Researcher: The target is a DUF739 family protein from Dialister invisus, possibly just one domain, and the binder is an antibody Fv.

Target: MVNLKKLNQSIIQSGVKKEYIAKELGITSQALYNKLKGKVEFKVSEVYNISKILRLTQEDITSIFFTQNVEFKSTKKVR

Starting Fv: VH: QVQLQESGAELVRPGASVKLSCKASGYTFTNSAMNWVKQRPGQGLEWIGNIGPQTGSTNYNQKFKDKATLTVDKSSNTAYIQLSSPTSEDSAVYYCTRYHDGPFYWGQGTTLTVSA VL: DIQLTQSPALMSASPGEKVTMTCSASSSLIIIYWYQQKPRSSPKPWIYLTDSLASGVPARFSGSGSGTSYSLTISSMEAEDAATYYCQQAEDDPWTFGGGTKLELK

The two are predicted to dock like this:
């Protein structure tokens, strides 16, 4: 589940244009607005790319895009 | 603590270009844009635009696109707003404001008076 | 542009009264910011992310709302709370502010 408040705050504080974000994600500005309002889900590739554009830390990415208060522990021991 | 120190009050004649400054200081690392806001007495608050501190990238409110030019000097951590061809409509308090750790912090404001 | 309409424009409250003021948006939002401004002072951050209190803001203040309807509440009015309060959105450019609610001590 996406934490829309934290995501929108990250965009707001950065001053990066939403049009630029939409262009870099390969979607329309309207499609981006729908995703930012929670009407449409982000694709995994879009999460990766928007995180790069906004220079999000790993902690930010986790708190924004993986927020259901259910921590998915890393399975690195299996790997 | 982050502080935004704006330049002092200005009195200018119509048409005389003016440049206001906003210097950030304190403990801060941020990719946050610097925003500028105009407040006329009794008329509320209007966003002018913002500028990215590292790239110099700007976003303008269309209302101010032909009036204001935003710049930044990264070495002095100072943002500037230049107002072209000032008229009495440009008389206002001009604030800079920037995100820090949740809220947006504001400078003290610069009063600009455009005399007849 | 997203218009923010604050209501009421002017209100009074006695010490101890509960105060509620509203901010209505012309389009659905996720985040509202609130500022307190006293005469001859810059706006001070008051509430951010709709419901988070800025540093130093007394616990008697709270923010709430979603979509197009937001509010700022003071559980018990104090004399120092007399000020003008502005709501603000920054989700769409241009940023827009409400016209303000002036809160006076009765």
């Amino acid at each position: 589940m996406v934490n829309l408040k934290k995501l929108n705050q990250s965009i707001i504080q950065s001053g990066v244009k939403k049009e630029y974000i939409a262009k870099e994600l390969g979607i329309t500005s309207q499609a981006l607005y729908n995703k930012l309002k929670g009407k449409v889900e982000f694709k995994v590739s879009e999460v990766y790319n928007i995180s790069k554009i906004l220079r999000l830390t790993q902690e930010d990415i986790t708190s924004i895009f993986f927020t259901q208060n259910v921590e998915f522990k890393s399975t690195k021991k299996v790997r | 603590q982050v502080q935004l120190q704006e330049s002092g009050a200005e009195l200018v004649r119509p048409g005389a270009s003016v440049k206001l400054s906003c210097k950030a200081s304190g403990y801060t690392f941020t990719n946050s844009a610097m925003n500028w806001v105009k407040q006329r007495p009794g008329q509320g608050l209007e966003w002018i635009g913002n500028i990215g501190p590292q790239t110099g990238s700007t976003n303008y409110n269309q209302k101010f696109k032909d009036k204001a030019t935003l710049t930044v000097d990264k070495s002095s951590n100072t943002a500037y707003i230049q107002l072209s061809s000032p008229t009495s409509e440009d008389s206002a308090v001009y604030y800079c404001t920037r995100y820090h750790d949740g809220p947006f912090y504001w400078g003290q404001g610069t009063t600009l008076t455009v005399s007849a | 542009d997203i218009q923010l309409t604050q209501s009421p424009a002017l209100m009074s409250a006695s010490p101890g009264e509960k105060v509620t003021m509203t901010c209505s948006a012309s389009s659905s939002l996720i985040i509202i910011y609130w500022y307190q401004q006293k005469p001859r002072s810059s706006p001070k951050p008051w509430i951010y992310l709709t419901d988070s209190l800025a540093s130093g803001v007394p616990a008697r203040f709270s923010g709430s709302g979603s979509g197009t309807s937001y509010s700022l509440t003071i559980s018990s009015m104090e004399a120092e709370d007399a000020a003008t309060y502005y709501c603000q959105q920054a989700e769409d450019d241009p940023w827009t502010f409400g016209g303000g609610t002036k809160l006076e001590l009765k």

Where is the site?

Modeller: Mainly along the target's Leu4 to Lys18 stretch, much of it helical, plus Lys37 and the area around Arg55. Antibody residues carry HC or LC for heavy or light chain, numbered sequentially along each; unmarked residues are the target's. All structures and binding effects here are computed, not measured.

Researcher: HC Tyr99, in CDR-H3, packs against Gln9 and Gln13 and hydrogen-bonds to Gln13. True or false: HC Tyr99Leu weakens predicted binding.

Modeller: False, it strengthens it, making this mutant the current lead. Leucine contacts both glutamines and Ile12. Hydrogen bonds to Gln13 and from LC Tyr33 to Gln9 disappear, so nonpolar packing may matter more here.

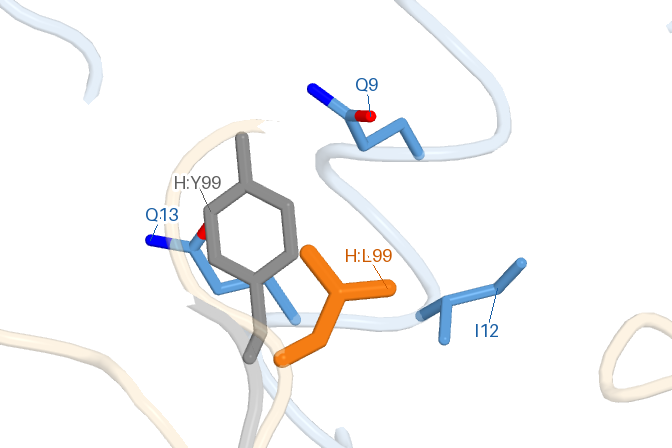
HC Tyr99Leu beside Gln9, Ile12 and Gln13, with the old side chain gray, the new one orange and target residues blue. Dashes in these pictures mark polar contacts in a single prediction; some don't hold up in repeat predictions, and the text doesn't count them.

Researcher: LC Ala90, in CDR-L3, rests against Ile12. Is LC Ala90Arg a downgrade from the current lead?

Modeller: Yes, a large predicted downgrade. No reliable pose emerges; a long, charged side chain probably cannot fit against this hydrophobic residue.

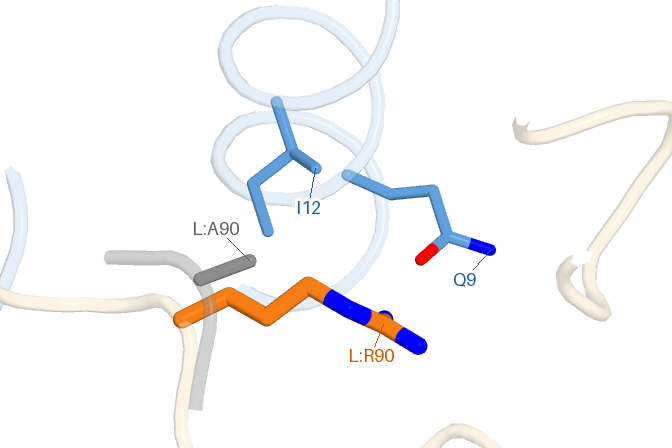
LC Ala90Arg with Gln9 and Ile12.

Researcher: LC Ile30, in CDR-L1, packs against Leu4, Lys5 and Lys37. Would LC Ile30Val bind better or worse?

Modeller: Neither, as modelled. Valine keeps all three partners, so isoleucine's extra carbon seems dispensable.

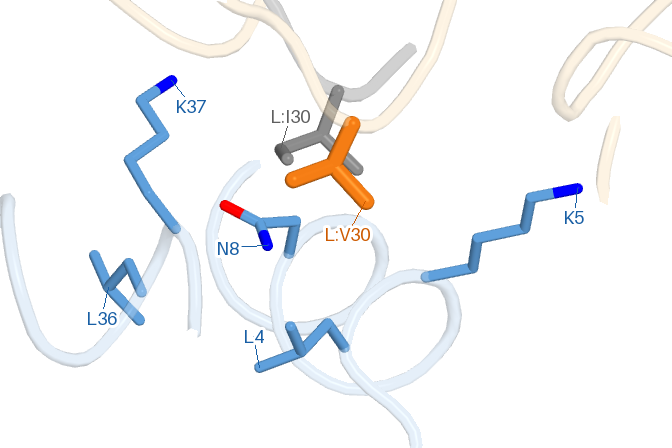
LC Ile30Val with Leu4, Lys5 and Lys37.

Researcher: LC Ser52, in CDR-L2, grazes Lys73. Is binding worse after LC Ser52Asn?

Modeller: No, it is predicted to be about the same. Asparagine stays just as peripheral.

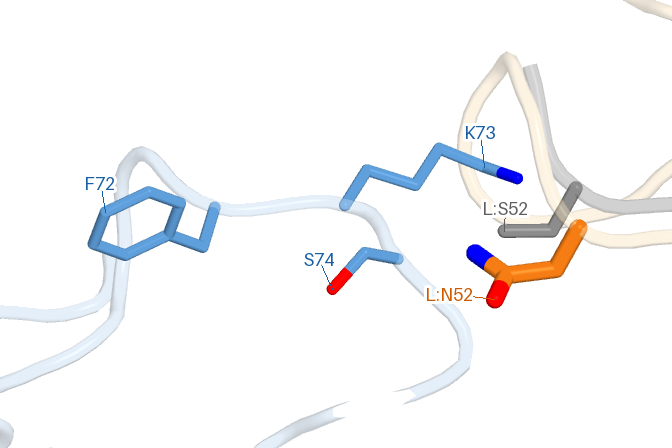
LC Ser52Asn with Phe72, Lys73 and Ser74.

Researcher: The backbone of LC Ser28, in CDR-L1, hydrogen-bonds to Lys37. Any penalty from LC Ser28Tyr?

Modeller: None; it brings a predicted bonus and becomes the current lead. The backbone bond persists and LC Leu49 gains packing against Lys5, but the contacts leave the ring's role unexplained.

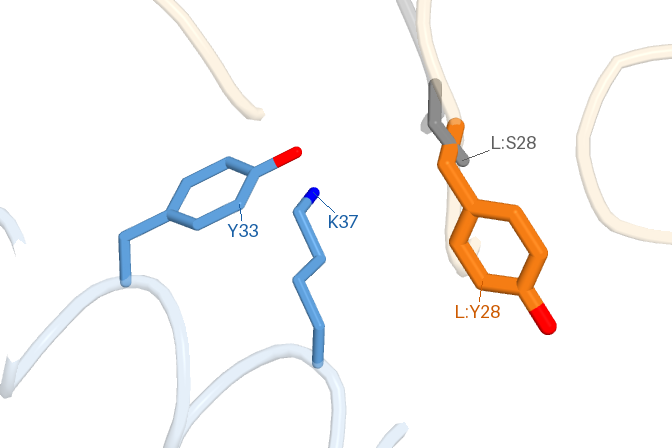
LC Ser28Tyr with Tyr33 and Lys37.

Researcher: HC Asn31, in CDR-H1, brushes Gln13. Which binds more tightly, HC Asn31Phe or the current lead?

Modeller: They look equivalent in the prediction, so the lead stands. The ring also only skims Gln13, apparently burying little surface.

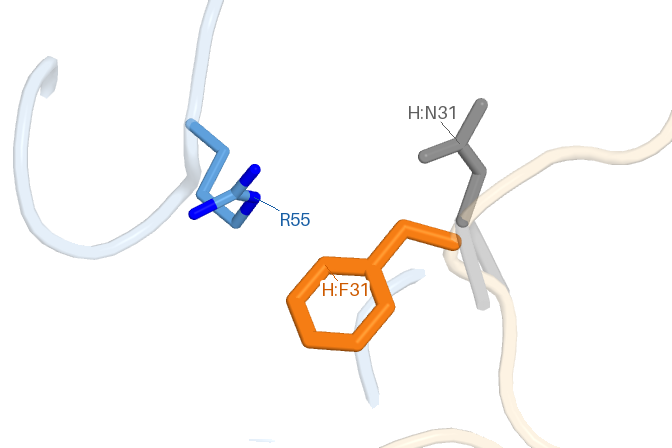
HC Asn31Phe with Arg55.

Researcher: LC Leu49, in CDR-L2, packs against Lys5 and Gln9, with a backbone hydrogen bond to Lys5. True or false: LC Leu49Thr weakens binding.

Modeller: False; predicted binding barely shifts. Threonine keeps the backbone bond and Gln9 contact. Packing on Lys5 goes, perhaps offset by LC Tyr33 bonding to Gln9 again.

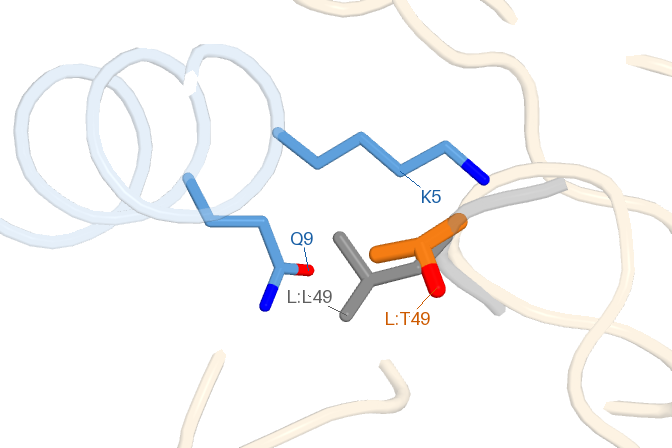
LC Leu49Thr with Lys5 and Gln9.

Researcher: HC Leu99 lies against Gln9, Ile12 and Gln13. Should the reversion HC Leu99Tyr count as a downgrade?

Modeller: Yes, a predicted downgrade. Tyrosine touches all three and hydrogen-bonds to Gln9, while LC Leu49 loses its Lys5 packing. The new bond may not repay the cost of stripping water from the hydroxyl.

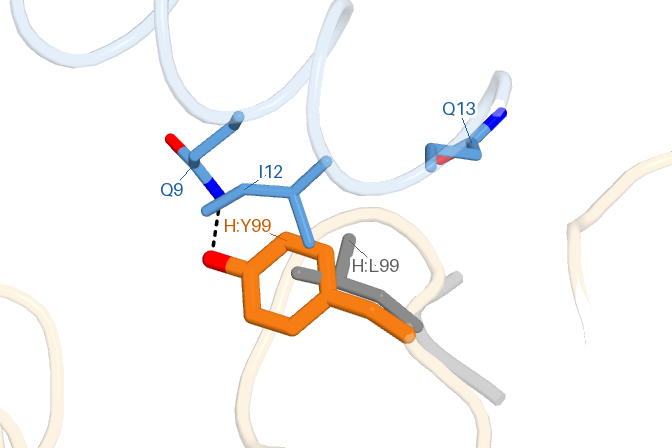
HC Leu99Tyr with Gln9, Ile12 and Gln13.

Researcher: HC Asn50 grazes Gly15, HC Gly102 grazes Gln9, LC Tyr33 skims Gln9 and Ile12, and LC Trp95 packs against Ile12. Would HC Asn50Tyr/Gly102Asn with LC Tyr33His/Trp95Arg bind better or worse?

Modeller: Worse, by prediction. HC Tyr50 and LC Arg95 hydrogen-bond to the backbones of Gly15 and Ile12 respectively, and LC His33 to Gln9, while HC Asn102 makes no lasting contact. HC Leu99 loses all its packing, which may outweigh those bonds, though no single substitution can be blamed.

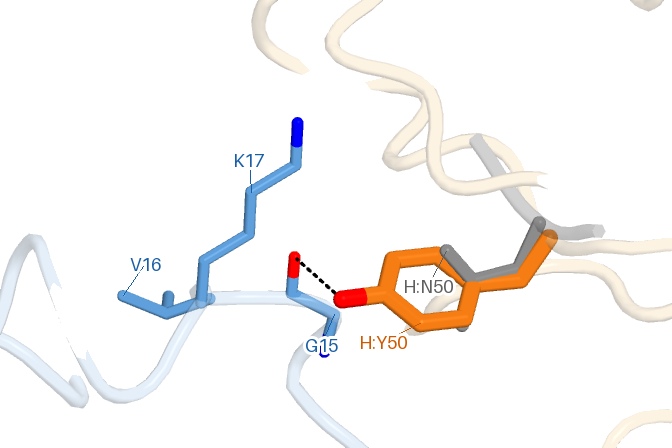
HC Asn50Tyr with Gly15, Val16 and Lys17.

Researcher: HC Asn50 and HC Gln54 lightly touch Gly15 and Arg55 respectively, HC Leu99 covers Gln9, Ile12 and Gln13, and LC Ala90 meets Ile12. Is binding worse after HC Asn50His/Gln54Leu/Leu99Tyr with LC Ala90Met?

Modeller: Yes, the model has it binding worse. HC His50 bonds to Gly15's backbone, HC Leu54 has no stable partner, and LC Met90 still meets Ile12. HC Tyr99 exchanges Ile12 packing for a Gln13 hydrogen bond; being unfavorable alone, it plausibly contributes.

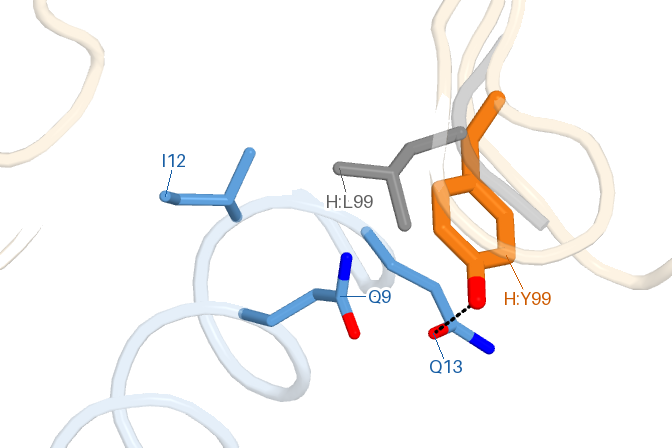
HC Leu99Tyr with Gln9, Ile12 and Gln13.

Researcher: HC Ser32 packs against Gln13 and LC Ala90 against Ile12, while HC Thr58 brushes Lys17 and LC Thr50 brushes Lys5. Any penalty from HC Ser32Gln/Thr58Asp with LC Thr50Arg/Ala90Tyr?

Modeller: Yes, a heavy predicted penalty, and the pose becomes uncertain. Crowding by LC Tyr90 is one suspect, and repulsion between LC Arg50 and Lys5 another; neither is isolated.

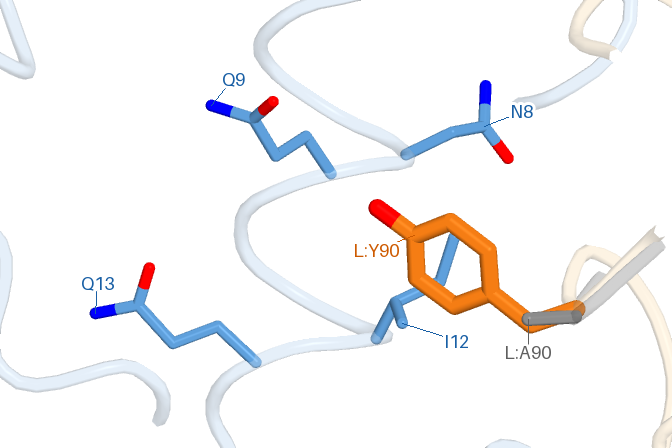
LC Ala90Tyr overlaid on the earlier pose, with Asn8, Gln9, Ile12 and Gln13.

Researcher: HC Gly52, in CDR-H2, has no regular target contact. Which binds more tightly, HC Gly52Asn or the current lead?

Modeller: Neither, computationally, so the lead is unchanged. Asparagine just reaches Ser14, and the HC Gly102 backbone bonds to Gln9, to no evident benefit.

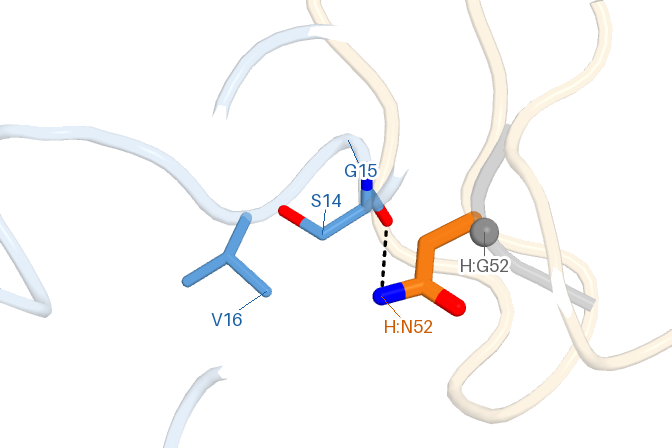
HC Gly52Asn with Ser14, Gly15 and Val16.

Researcher: HC His100, in CDR-H3, skims Gln13. True or false: HC His100Asn weakens binding.

Modeller: False; expected binding hardly moves. Asparagine's contact is equally faint, so probably little is at stake.

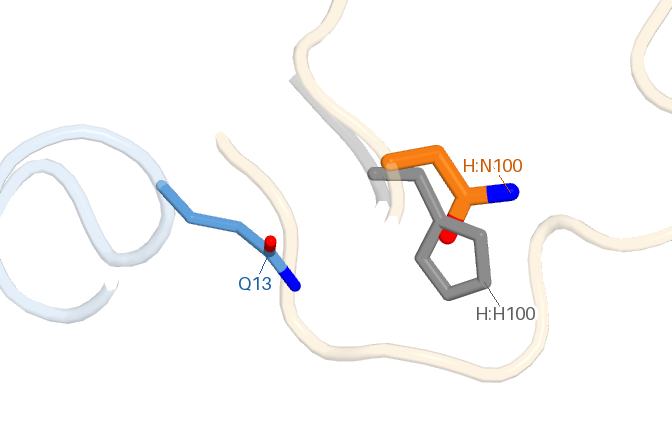
HC His100Asn with Gln13.

Researcher: HC Phe29 and HC Gly52 lack steady target contacts, HC Asn31 grazes Gln13, and LC Trp95 packs against Ile12. Is HC Phe29Asp/Asn31Phe/Gly52Asn with LC Trp95Arg a downgrade?

Modeller: No, a predicted upgrade, and all four enter the current lead. HC Phe31 now nestles against Ser14, Val16, Leu54 and Arg55, and HC Asn52 hydrogen-bonds to Ser14's backbone. LC Arg95 packs against Ile12 and bonds to its backbone. HC Thr58 and HC Asn59 gain bonds to Lys17, while HC Asp29 makes no consistent contact. HC Asn31Phe and HC Gly52Asn are each neutral alone, so the substitutions may cooperate, but credit cannot be divided.

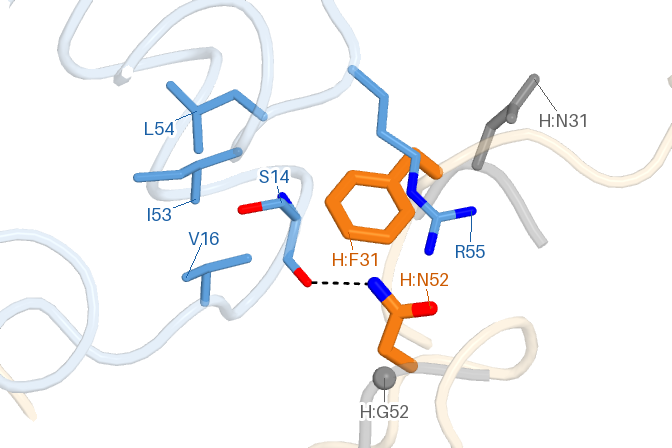
HC Asn31Phe/Gly52Asn with Ser14, Val16, Ile53, Leu54 and Arg55.

Researcher: HC Gln54, in CDR-H2, brushes Arg55. Would HC Gln54Leu bind better or worse?

Modeller: About the same, as predicted. Leucine packs against Arg55, but this probably exposed contact seems worth little.

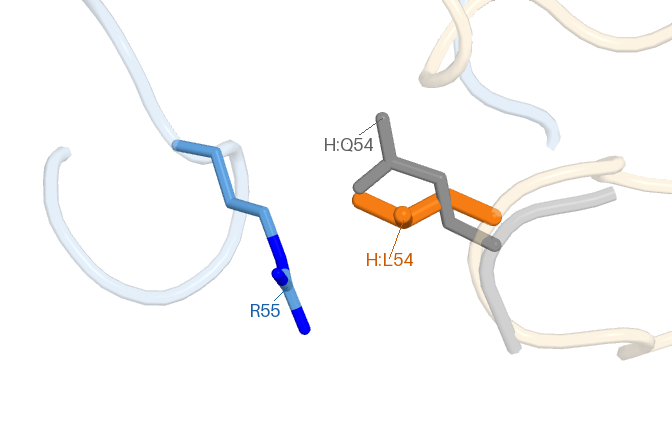
HC Gln54Leu with Arg55.

Researcher: HC Phe31 contacts Ser14, Val16, Leu54 and Arg55, HC Asn52 bonds to Ser14, the LC Tyr28 backbone bonds to Lys37, and LC Ala90 meets Ile12. Is binding worse after HC Phe31Ile/Asn52Leu with LC Tyr28Trp/Ala90Ile?

Modeller: Yes, far worse in the prediction, with no dependable pose. Leucine cannot make asparagine's side-chain hydrogen bond, HC Ile31 lacks the ring, and LC Ala90 is again enlarged. Any of the four could contribute.

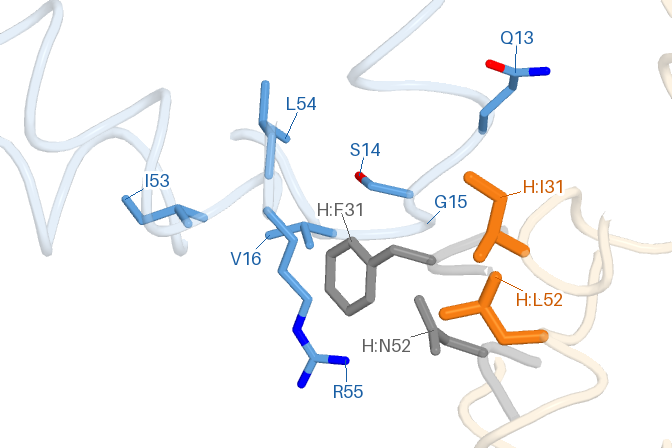
HC Phe31Ile/Asn52Leu with Ser14, Val16, Leu54 and Arg55.

Researcher: HC Leu99 now packs against Gln9 and Gln13. Any penalty from HC Leu99Phe?

Modeller: None predicted, and no bonus either. Phenylalanine keeps both contacts; LC Tyr33 regains its Gln9 bond, and HC Ser32 loses its Gln13 packing. Since a ring is tolerated, tyrosine's drawback may be its hydroxyl, although the surrounding design differs.

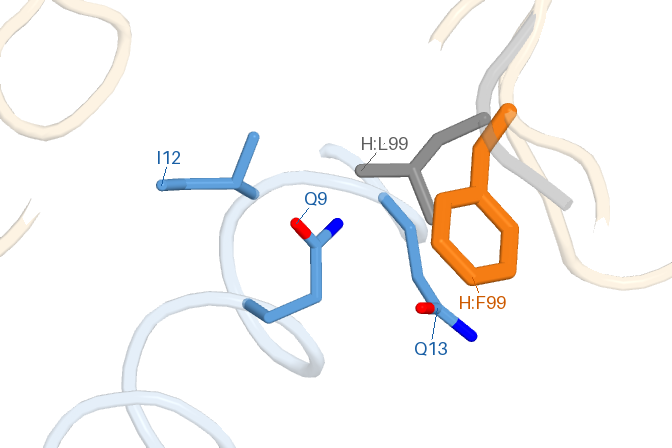
HC Leu99Phe with Gln9, Ile12 and Gln13.

Researcher: Which design comes out best overall?

Modeller: The one carrying HC Phe29Asp/Asn31Phe/Gly52Asn/Tyr99Leu and LC Ser28Tyr/Trp95Arg. It is predicted to bind far better than the starting Fv, with a confidently modelled interface.

Its sequence: VH: QVQLQESGAELVRPGASVKLSCKASGYTDTFSAMNWVKQRPGQGLEWIGNINPQTGSTNYNQKFKDKATLTVDKSSNTAYIQLSSPTSEDSAVYYCTRLHDGPFYWGQGTTLTVSA VL: DIQLTQSPALMSASPGEKVTMTCSASSYLIIIYWYQQKPRSSPKPWIYLTDSLASGVPARFSGSGSGTSYSLTISSMEAEDAATYYCQQAEDDPRTFGGGTKLELK

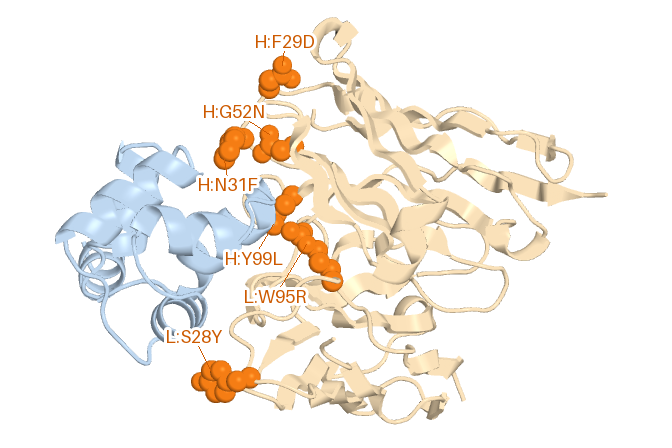
The final complex, target pale blue and binder pale orange, with side chains that differ from the start as orange spheres.

Researcher: What does this target want from a binder?

Modeller: The predictions favor nonpolar packing around Gln9, Ile12 and Gln13: leucine or phenylalanine at HC 99, with HC Phe104 and a small LC Ala90 against Ile12. On one flank, LC Ile30 and LC Ile31 cover the start of the helix, acidic LC Asp51 and LC Glu91 form salt bridges with Lys5 and Lys37, and tyrosine beats serine at LC 28.

Elsewhere they favor, as a set with HC Asp29, an aromatic HC Phe31 against Val16 and Leu54, and HC Asn52 and LC Arg95 bonding to the target backbone. HC Ala33 and HC Asn59 also hold that backbone, at Gln13 and Gly15.

They argue against tyrosine at HC 99 and against enlarging LC Ala90: every mutant that does so fares worse, though only arginine is tested alone. Single substitutions at lightly touching positions bring little, and extra hydrogen bonds may not repay the loss of central packing.